# Mutating a minibinder against a DinB family protein

The surface this binder covers on its target, a DinB family protein, is made of several loops and the helices beside them. It mixes polar and charged side chains with exposed hydrophobic ones, and the 82-residue minibinder meets it mainly through its second and third helices.

Target sequence: MEQFNHISDELRRLIVNWEQKLKGLSEEVITKNKNSQFRNIKQIVGHMVDSASNNTHRVIHLQYQKSPINFPDYANLGINDKWLAIQNYNQKDWQELVQLWKHANLHFCHVIENIDPSKLRNIWIAATRQEISLKAMIEDFPRHFKLHLNEIDELIKVD

Starting binder: MRARMDLRPDMSALEILEQVARFLRDNRGFLEERNYRLIVRDVERMIRDGRKAGNFAIVLEEARTLARRLKEHVEEEARRRR

The two are predicted to dock like this:
């Protein structure tokens, strides 16, 4: 139970702090500036929702299916663009999107706090053919999460 | 005639990033200065990360995504300017 509490505690602190920062952003700020992949803040936050949702489902599948598992990718091989287009985050109300982002990531925190430790070595085979354990996947999530927060921070500061 | 970006499924991340660097140089006029700088920074970071790790697989999907989005942007901008 306590194995990932450091990770979930860090994520929870970041979610609380960034919810306030995101809520205060204007429509101009969240749509105008784009990162190196030509995505605005609204799309980056939407991608983070997809990341939380897909990682939550994958954590669940890794605990009951026979290892190794195959699981649909939400980001690799151009699939991220398809997901963003279908999700249509740019047309979503910003405050609703921020709440979805908050609660999707809080639920991921809840799930990783309740992992069956006997399943930590179970393997997911990524679309890139890399074998990734449940443990390694969870340990890497904060890096990905913070990467996108840093992208958002840079887009806020570009006046 | 502008240089094409040939993104084959079997390309390494380094090969992709080298094509991106050439494509950026050849198509700079289709990019706002800020976006150009962000892309260059990310290309350089991915190359450094792959070399330090001794494993470019760690940046492969980021490199693919960047290359595809850059190609799409330049193609769209070129159509708008015709």

All structures and outcomes here are predictions from a model, and none has been checked by experiment. Each candidate is made from the best design so far and compared with it. Mutations are always in the binder.

## Candidate 1: E61L/R69P

E61L/R69P is predicted to bind worse. In the starting binder's third helix, E61 hydrogen-bonds to the backbone of target L77, while R69 bonds to the backbone of target Q37 and F38 and forms a salt bridge with D81. The mutant cannot be placed reliably. Neither replacement can make those bonds, and proline tends to break helices, so either could be responsible.

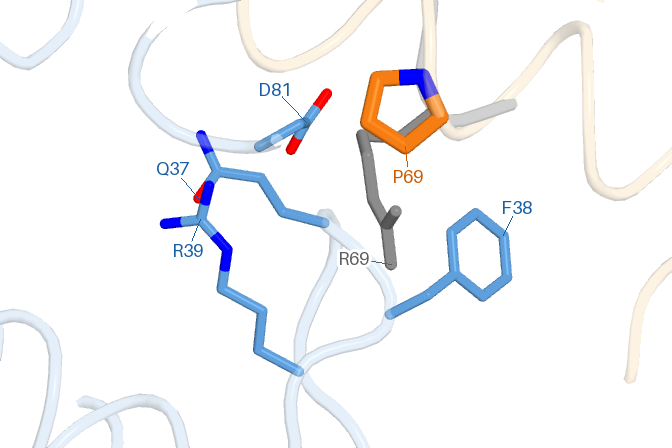
R69P, with the old side chain in gray, the new one in orange, and target Q37, F38, R39 and D81 in blue. These views use one predicted model apiece and draw its polar contacts as dashes; a bond that most other predictions lack is treated as absent in the text.

## Candidate 2: E61D

E61D leaves computed binding about the same and is not kept. The shorter acid still touches target N76 and bonds to the L77 backbone, which may be why losing contact with target T128 costs little.

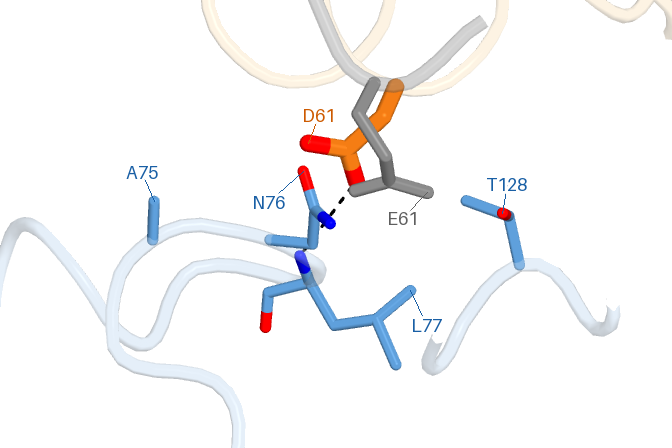
E61D beside target A75, N76, L77 and T128.

## Candidate 3: R68K/R69H

With R68K/R69H, computed binding goes down. Both arginines originally pair with target D81, and the mutant has no dependable structure. Lysine keeps the charge, but histidine is shorter and mostly neutral, so it may not replace R69's bonds. The two effects cannot be separated.

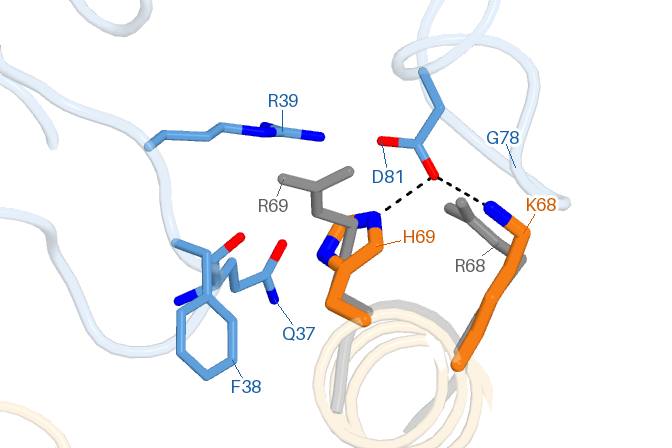
R68K/R69H with target Q37, F38, R39 and D81.

## Candidate 4: V40M/R41K

V40M/R41K is computed to be unfavorable. In the binder's second helix, V40 has no consistent target contact, while R41 forms a salt bridge with target E154. No clear binding arrangement emerges for the mutant, and since lysine preserves the charge, the old contacts do not explain the loss.

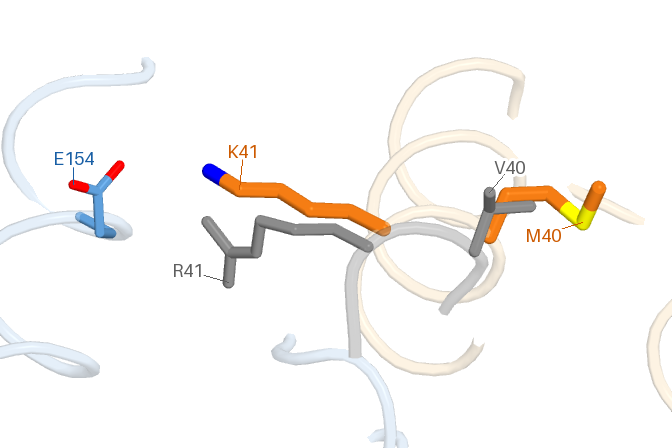
V40M/R41K and target E154.

## Candidate 5: L66A/L70G

L66A/L70G is predicted to impair binding. Binder L66 grazes target S36 and Q37, and binder L70 rests against target F38. The mutant's placement is uncertain. Both mutations remove hydrophobic bulk, and glycine may also loosen the third helix.

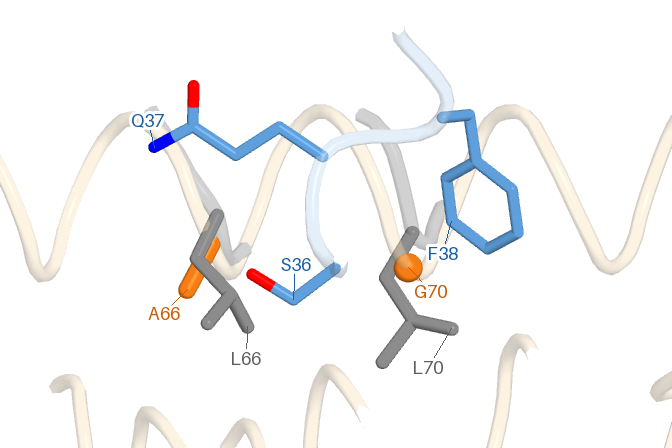
L66A/L70G overlaid on the earlier pose, with target S36, Q37 and F38.

## Candidate 6: R34Y/D42L

Computed binding goes down with R34Y/D42L, so the starting binder remains the best design so far. Binder R34 lies against target V158, and binder D42 hydrogen-bonds to target S36. Leucine cannot make that bond, but with two mutations and no trustworthy complex, this is only one possible cause.

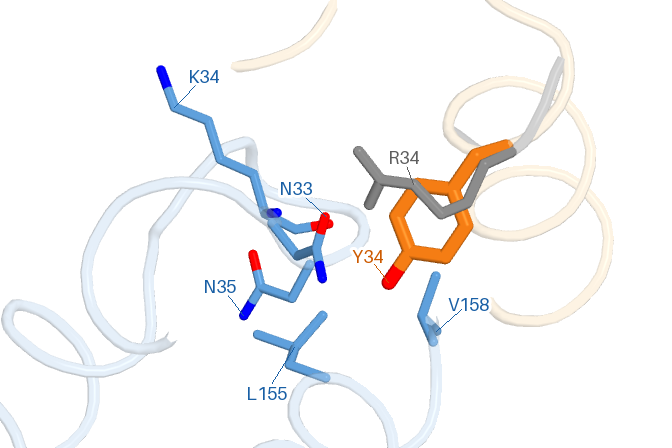
R34Y overlaid on the earlier pose, near target N33, K34, N35, L155 and V158.

## Candidate 7: R41K/N55M

R41K/N55M is predicted to improve binding, and both mutations are carried forward. K41 keeps the salt bridge to target E154 and also packs against it. Binder position 55 has no persistent target contact before or after, so the contacts do not settle which mutation helps. Lysine is evidently acceptable at 41, which casts suspicion on V40M in the earlier pair.

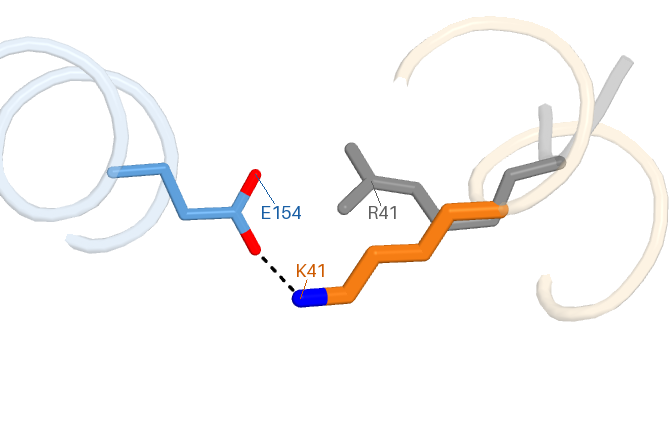
R41K next to target E154.

## Candidate 8: I58F

I58F is predicted to be tolerated, with no real gain, and is not kept. Isoleucine only brushes target D140 and R143. Phenylalanine lies against target I132, A136 and D140 and adds a backbone hydrogen bond with R143. Lost packing elsewhere, between binder R34 and target N33 and between binder K41 and target E154, may offset this.

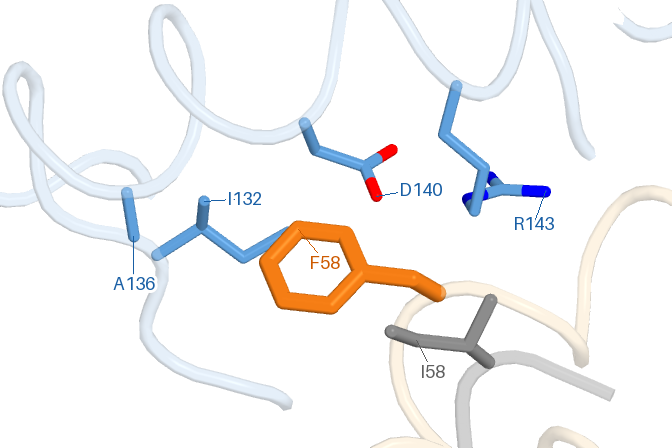
I58F among target I132, A136, D140 and R143.

## Candidate 9: L66E

L66E is predicted to be severely damaging. In the best design so far, L66 sits against target S36, whereas the glutamate variant has no reliable placement. Burying a charge at this packed position probably carries a large cost for shedding water.

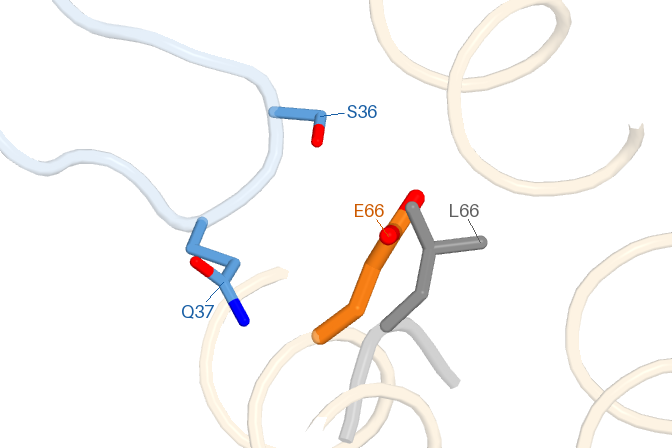
L66E beside target S36 and Q37.

## Candidate 10: L38E/K41D

Computed binding drops sharply with L38E/K41D. Binder L38 covers target N35 and S36, and binder K41 pairs with target E154. The new contacts are uncertain, but the mutations remove a hydrophobic side chain and put an acid opposite an acid. Either could hurt.

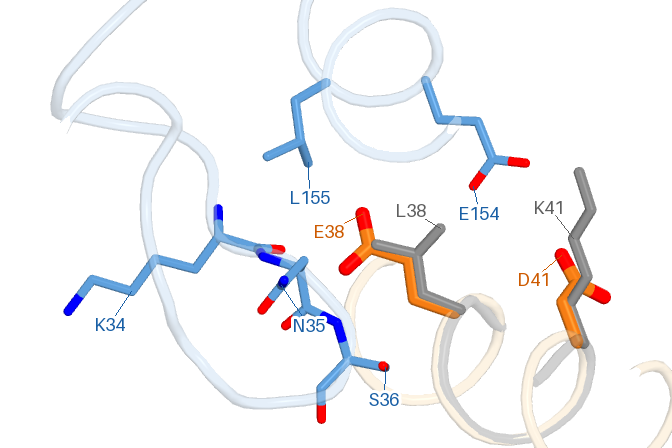
L38E/K41D overlaid on the earlier pose, with target K34, N35, S36, E154 and L155.

## Candidate 11: E61L/L70A

E61L/L70A is predicted to bind far worse. Binder E61 contacts target N76 and bonds to the L77 backbone, while binder L70 now only skims target F38. No convincing complex results. Both positions have appeared in unfavorable pairs before, but neither leucine at 61 nor a smaller residue at 70 has been tried alone.

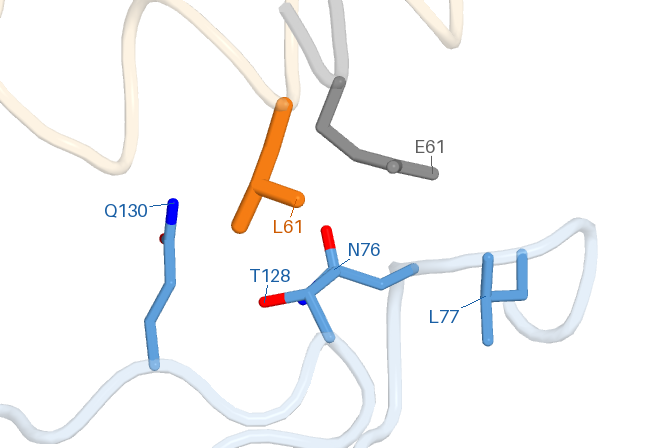
E61L with target N76, L77, T128 and Q130.

## Candidate 12: I39L

I39L is computed to be strongly unfavorable. Isoleucine nestles against target S36 and F38, and with leucine the binder finds no well-defined position. The two are equal in size and similarly hydrophobic, so the fit probably depends on where the side chain branches.

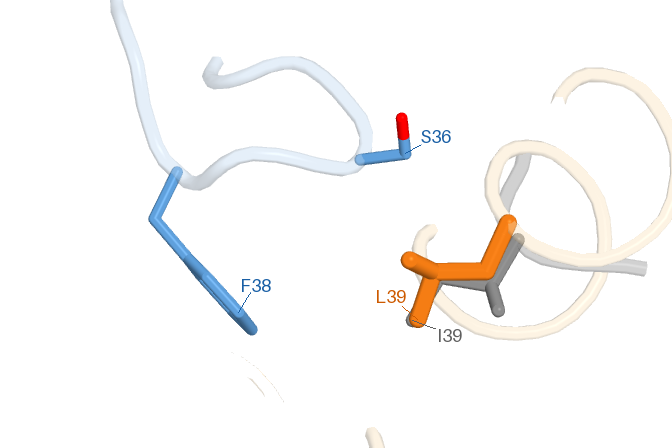
I39L next to target S36 and F38.

## Candidate 13: F56E/I58F

With F56E/I58F, computed binding goes up substantially, and both mutations are kept. F58 again reaches target I132, A136 and D140, while E56 lightly touches target Q130, where F56 had no steady contact. Binder M55, A57 and L60 gain packing against target R143, I132 and T128, respectively. Binder E61 loses its bond to target L77, and binder K41 its packing against target E154.

Because I58F alone makes little difference, F56E matters here, although it may need F58. Its own contact is slight, so it may work by changing how the start of the third helix settles on the target.

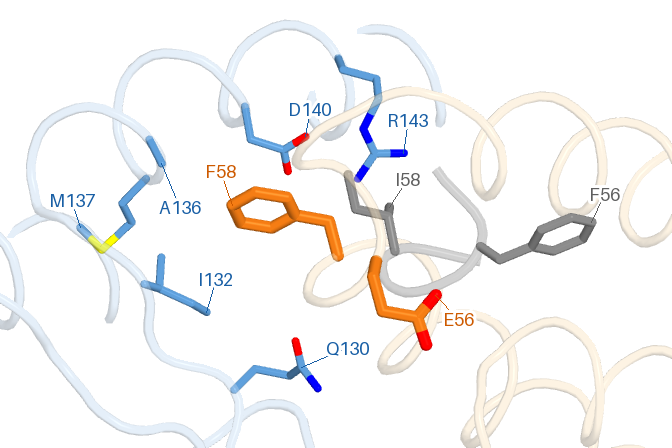
F56E/I58F with target Q130, I132, A136, M137, D140 and R143.

## Candidate 14: E61D

On this background, E61D again leaves computed binding essentially unchanged, and glutamate stays. E61 touches target A75 and N76, whereas D61 retains only N76. The exact length of this acid appears to matter little.

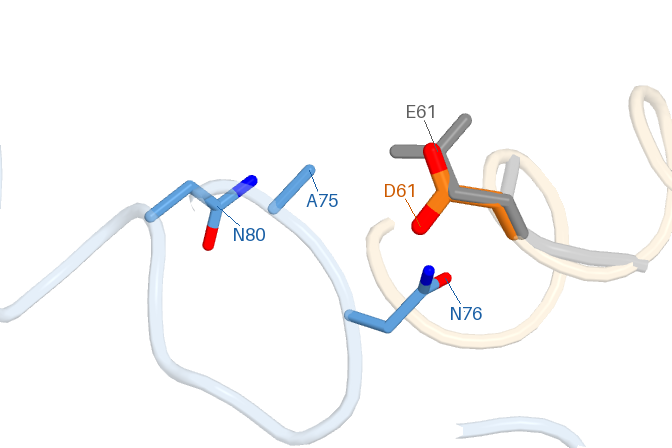
E61D near target A75, N76 and N80.

## Candidate 15: D42E

D42E is predicted to be tolerated without benefit and is not adopted. The hydrogen bond to target S36 becomes a packing contact, and either acid sits near the like charge of target E151. A new salt bridge between binder D49 and target R143 may compensate for the lost bond.

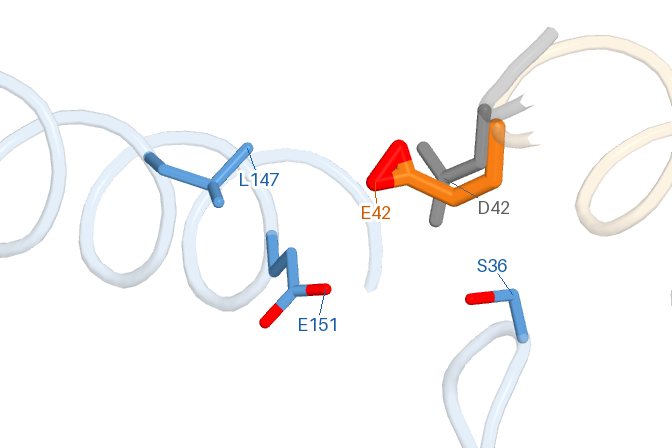
D42E beside target S36, L147 and E151.

## Candidate 16: P9L

P9L is predicted to be highly advantageous and is carried forward. Proline in this binder loop makes no lasting target contact, but leucine reaches target L77 and A127, plausibly adding a hydrophobic anchor. Binder R64 also gains a hydrogen bond to the backbone of target N76, and binder L70 packs against target F38, although some packing on target N33 and D81 is lost.

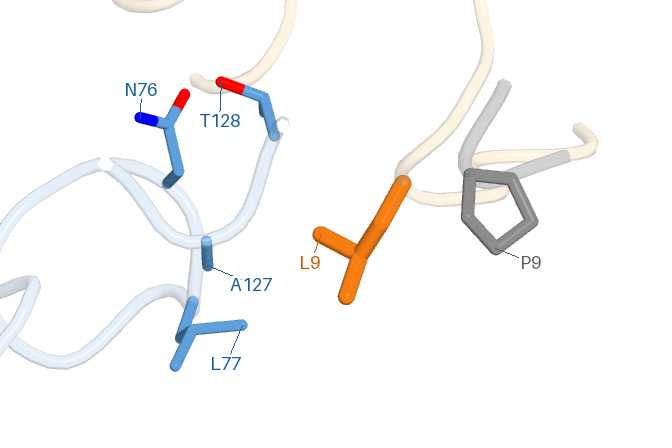
P9L with target N76, L77, A127 and T128.

## Candidate 17: L9N

L9N sends computed binding steeply down, so leucine stays. Asparagine gives up the packing against target L77 and A127 and only grazes T128. This suggests that the gain from P9L comes from leucine's nonpolar contact, and that simply removing proline is not enough.

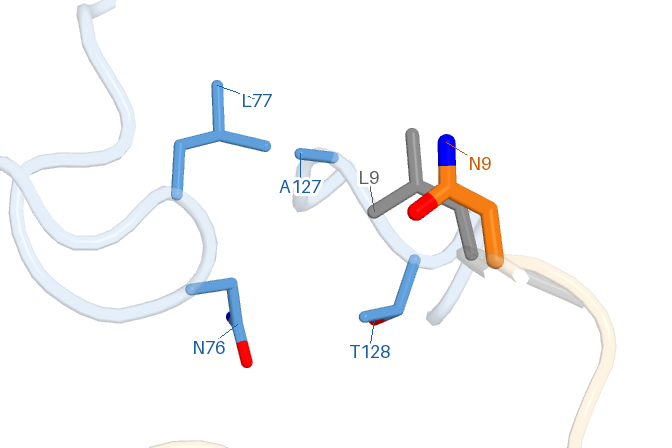
L9N with target N76, L77, A127 and T128.

## The final design: P9L/R41K/N55M/F56E/I58F

The best design overall comes from candidate 16 and is predicted to bind far better than the start, with a confidently modelled interface.

Final binder: MRARMDLRLDMSALEILEQVARFLRDNRGFLEERNYRLIVKDVERMIRDGRKAGMEAFVLEEARTLARRLKEHVEEEARRRR

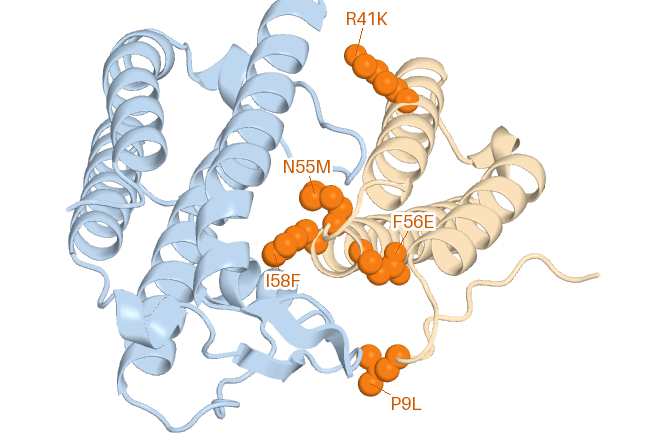
The whole final complex, with the target in pale blue, the binder in pale orange and the mutated side chains as orange spheres.

## What this target wants from a binder

The predictions favor well-fitted hydrophobic side chains against the target loop from N35 to F38. The clearest cases are binder I39, where even leucine is damaging, and L66, where glutamate is. Binder L38 and L70 also cover this loop, and R69 bonds to its backbone, though evidence for those three comes only from paired mutations.

The largest predicted gains extend the interface. Leucine at binder position 9 covers target L77 and A127, and glutamate at 56 together with phenylalanine at 58 brings the third helix against the patch around target I132. A positive residue at binder position 41 suits target E154, while either acid serves at 42 and 61.

The predictions argue against asparagine at 9, altered branching at 39 and an acid at 66. With less certainty, they also discourage acids at 38 and 41, leucine at 42 or 61, and proline or glycine within the third helix.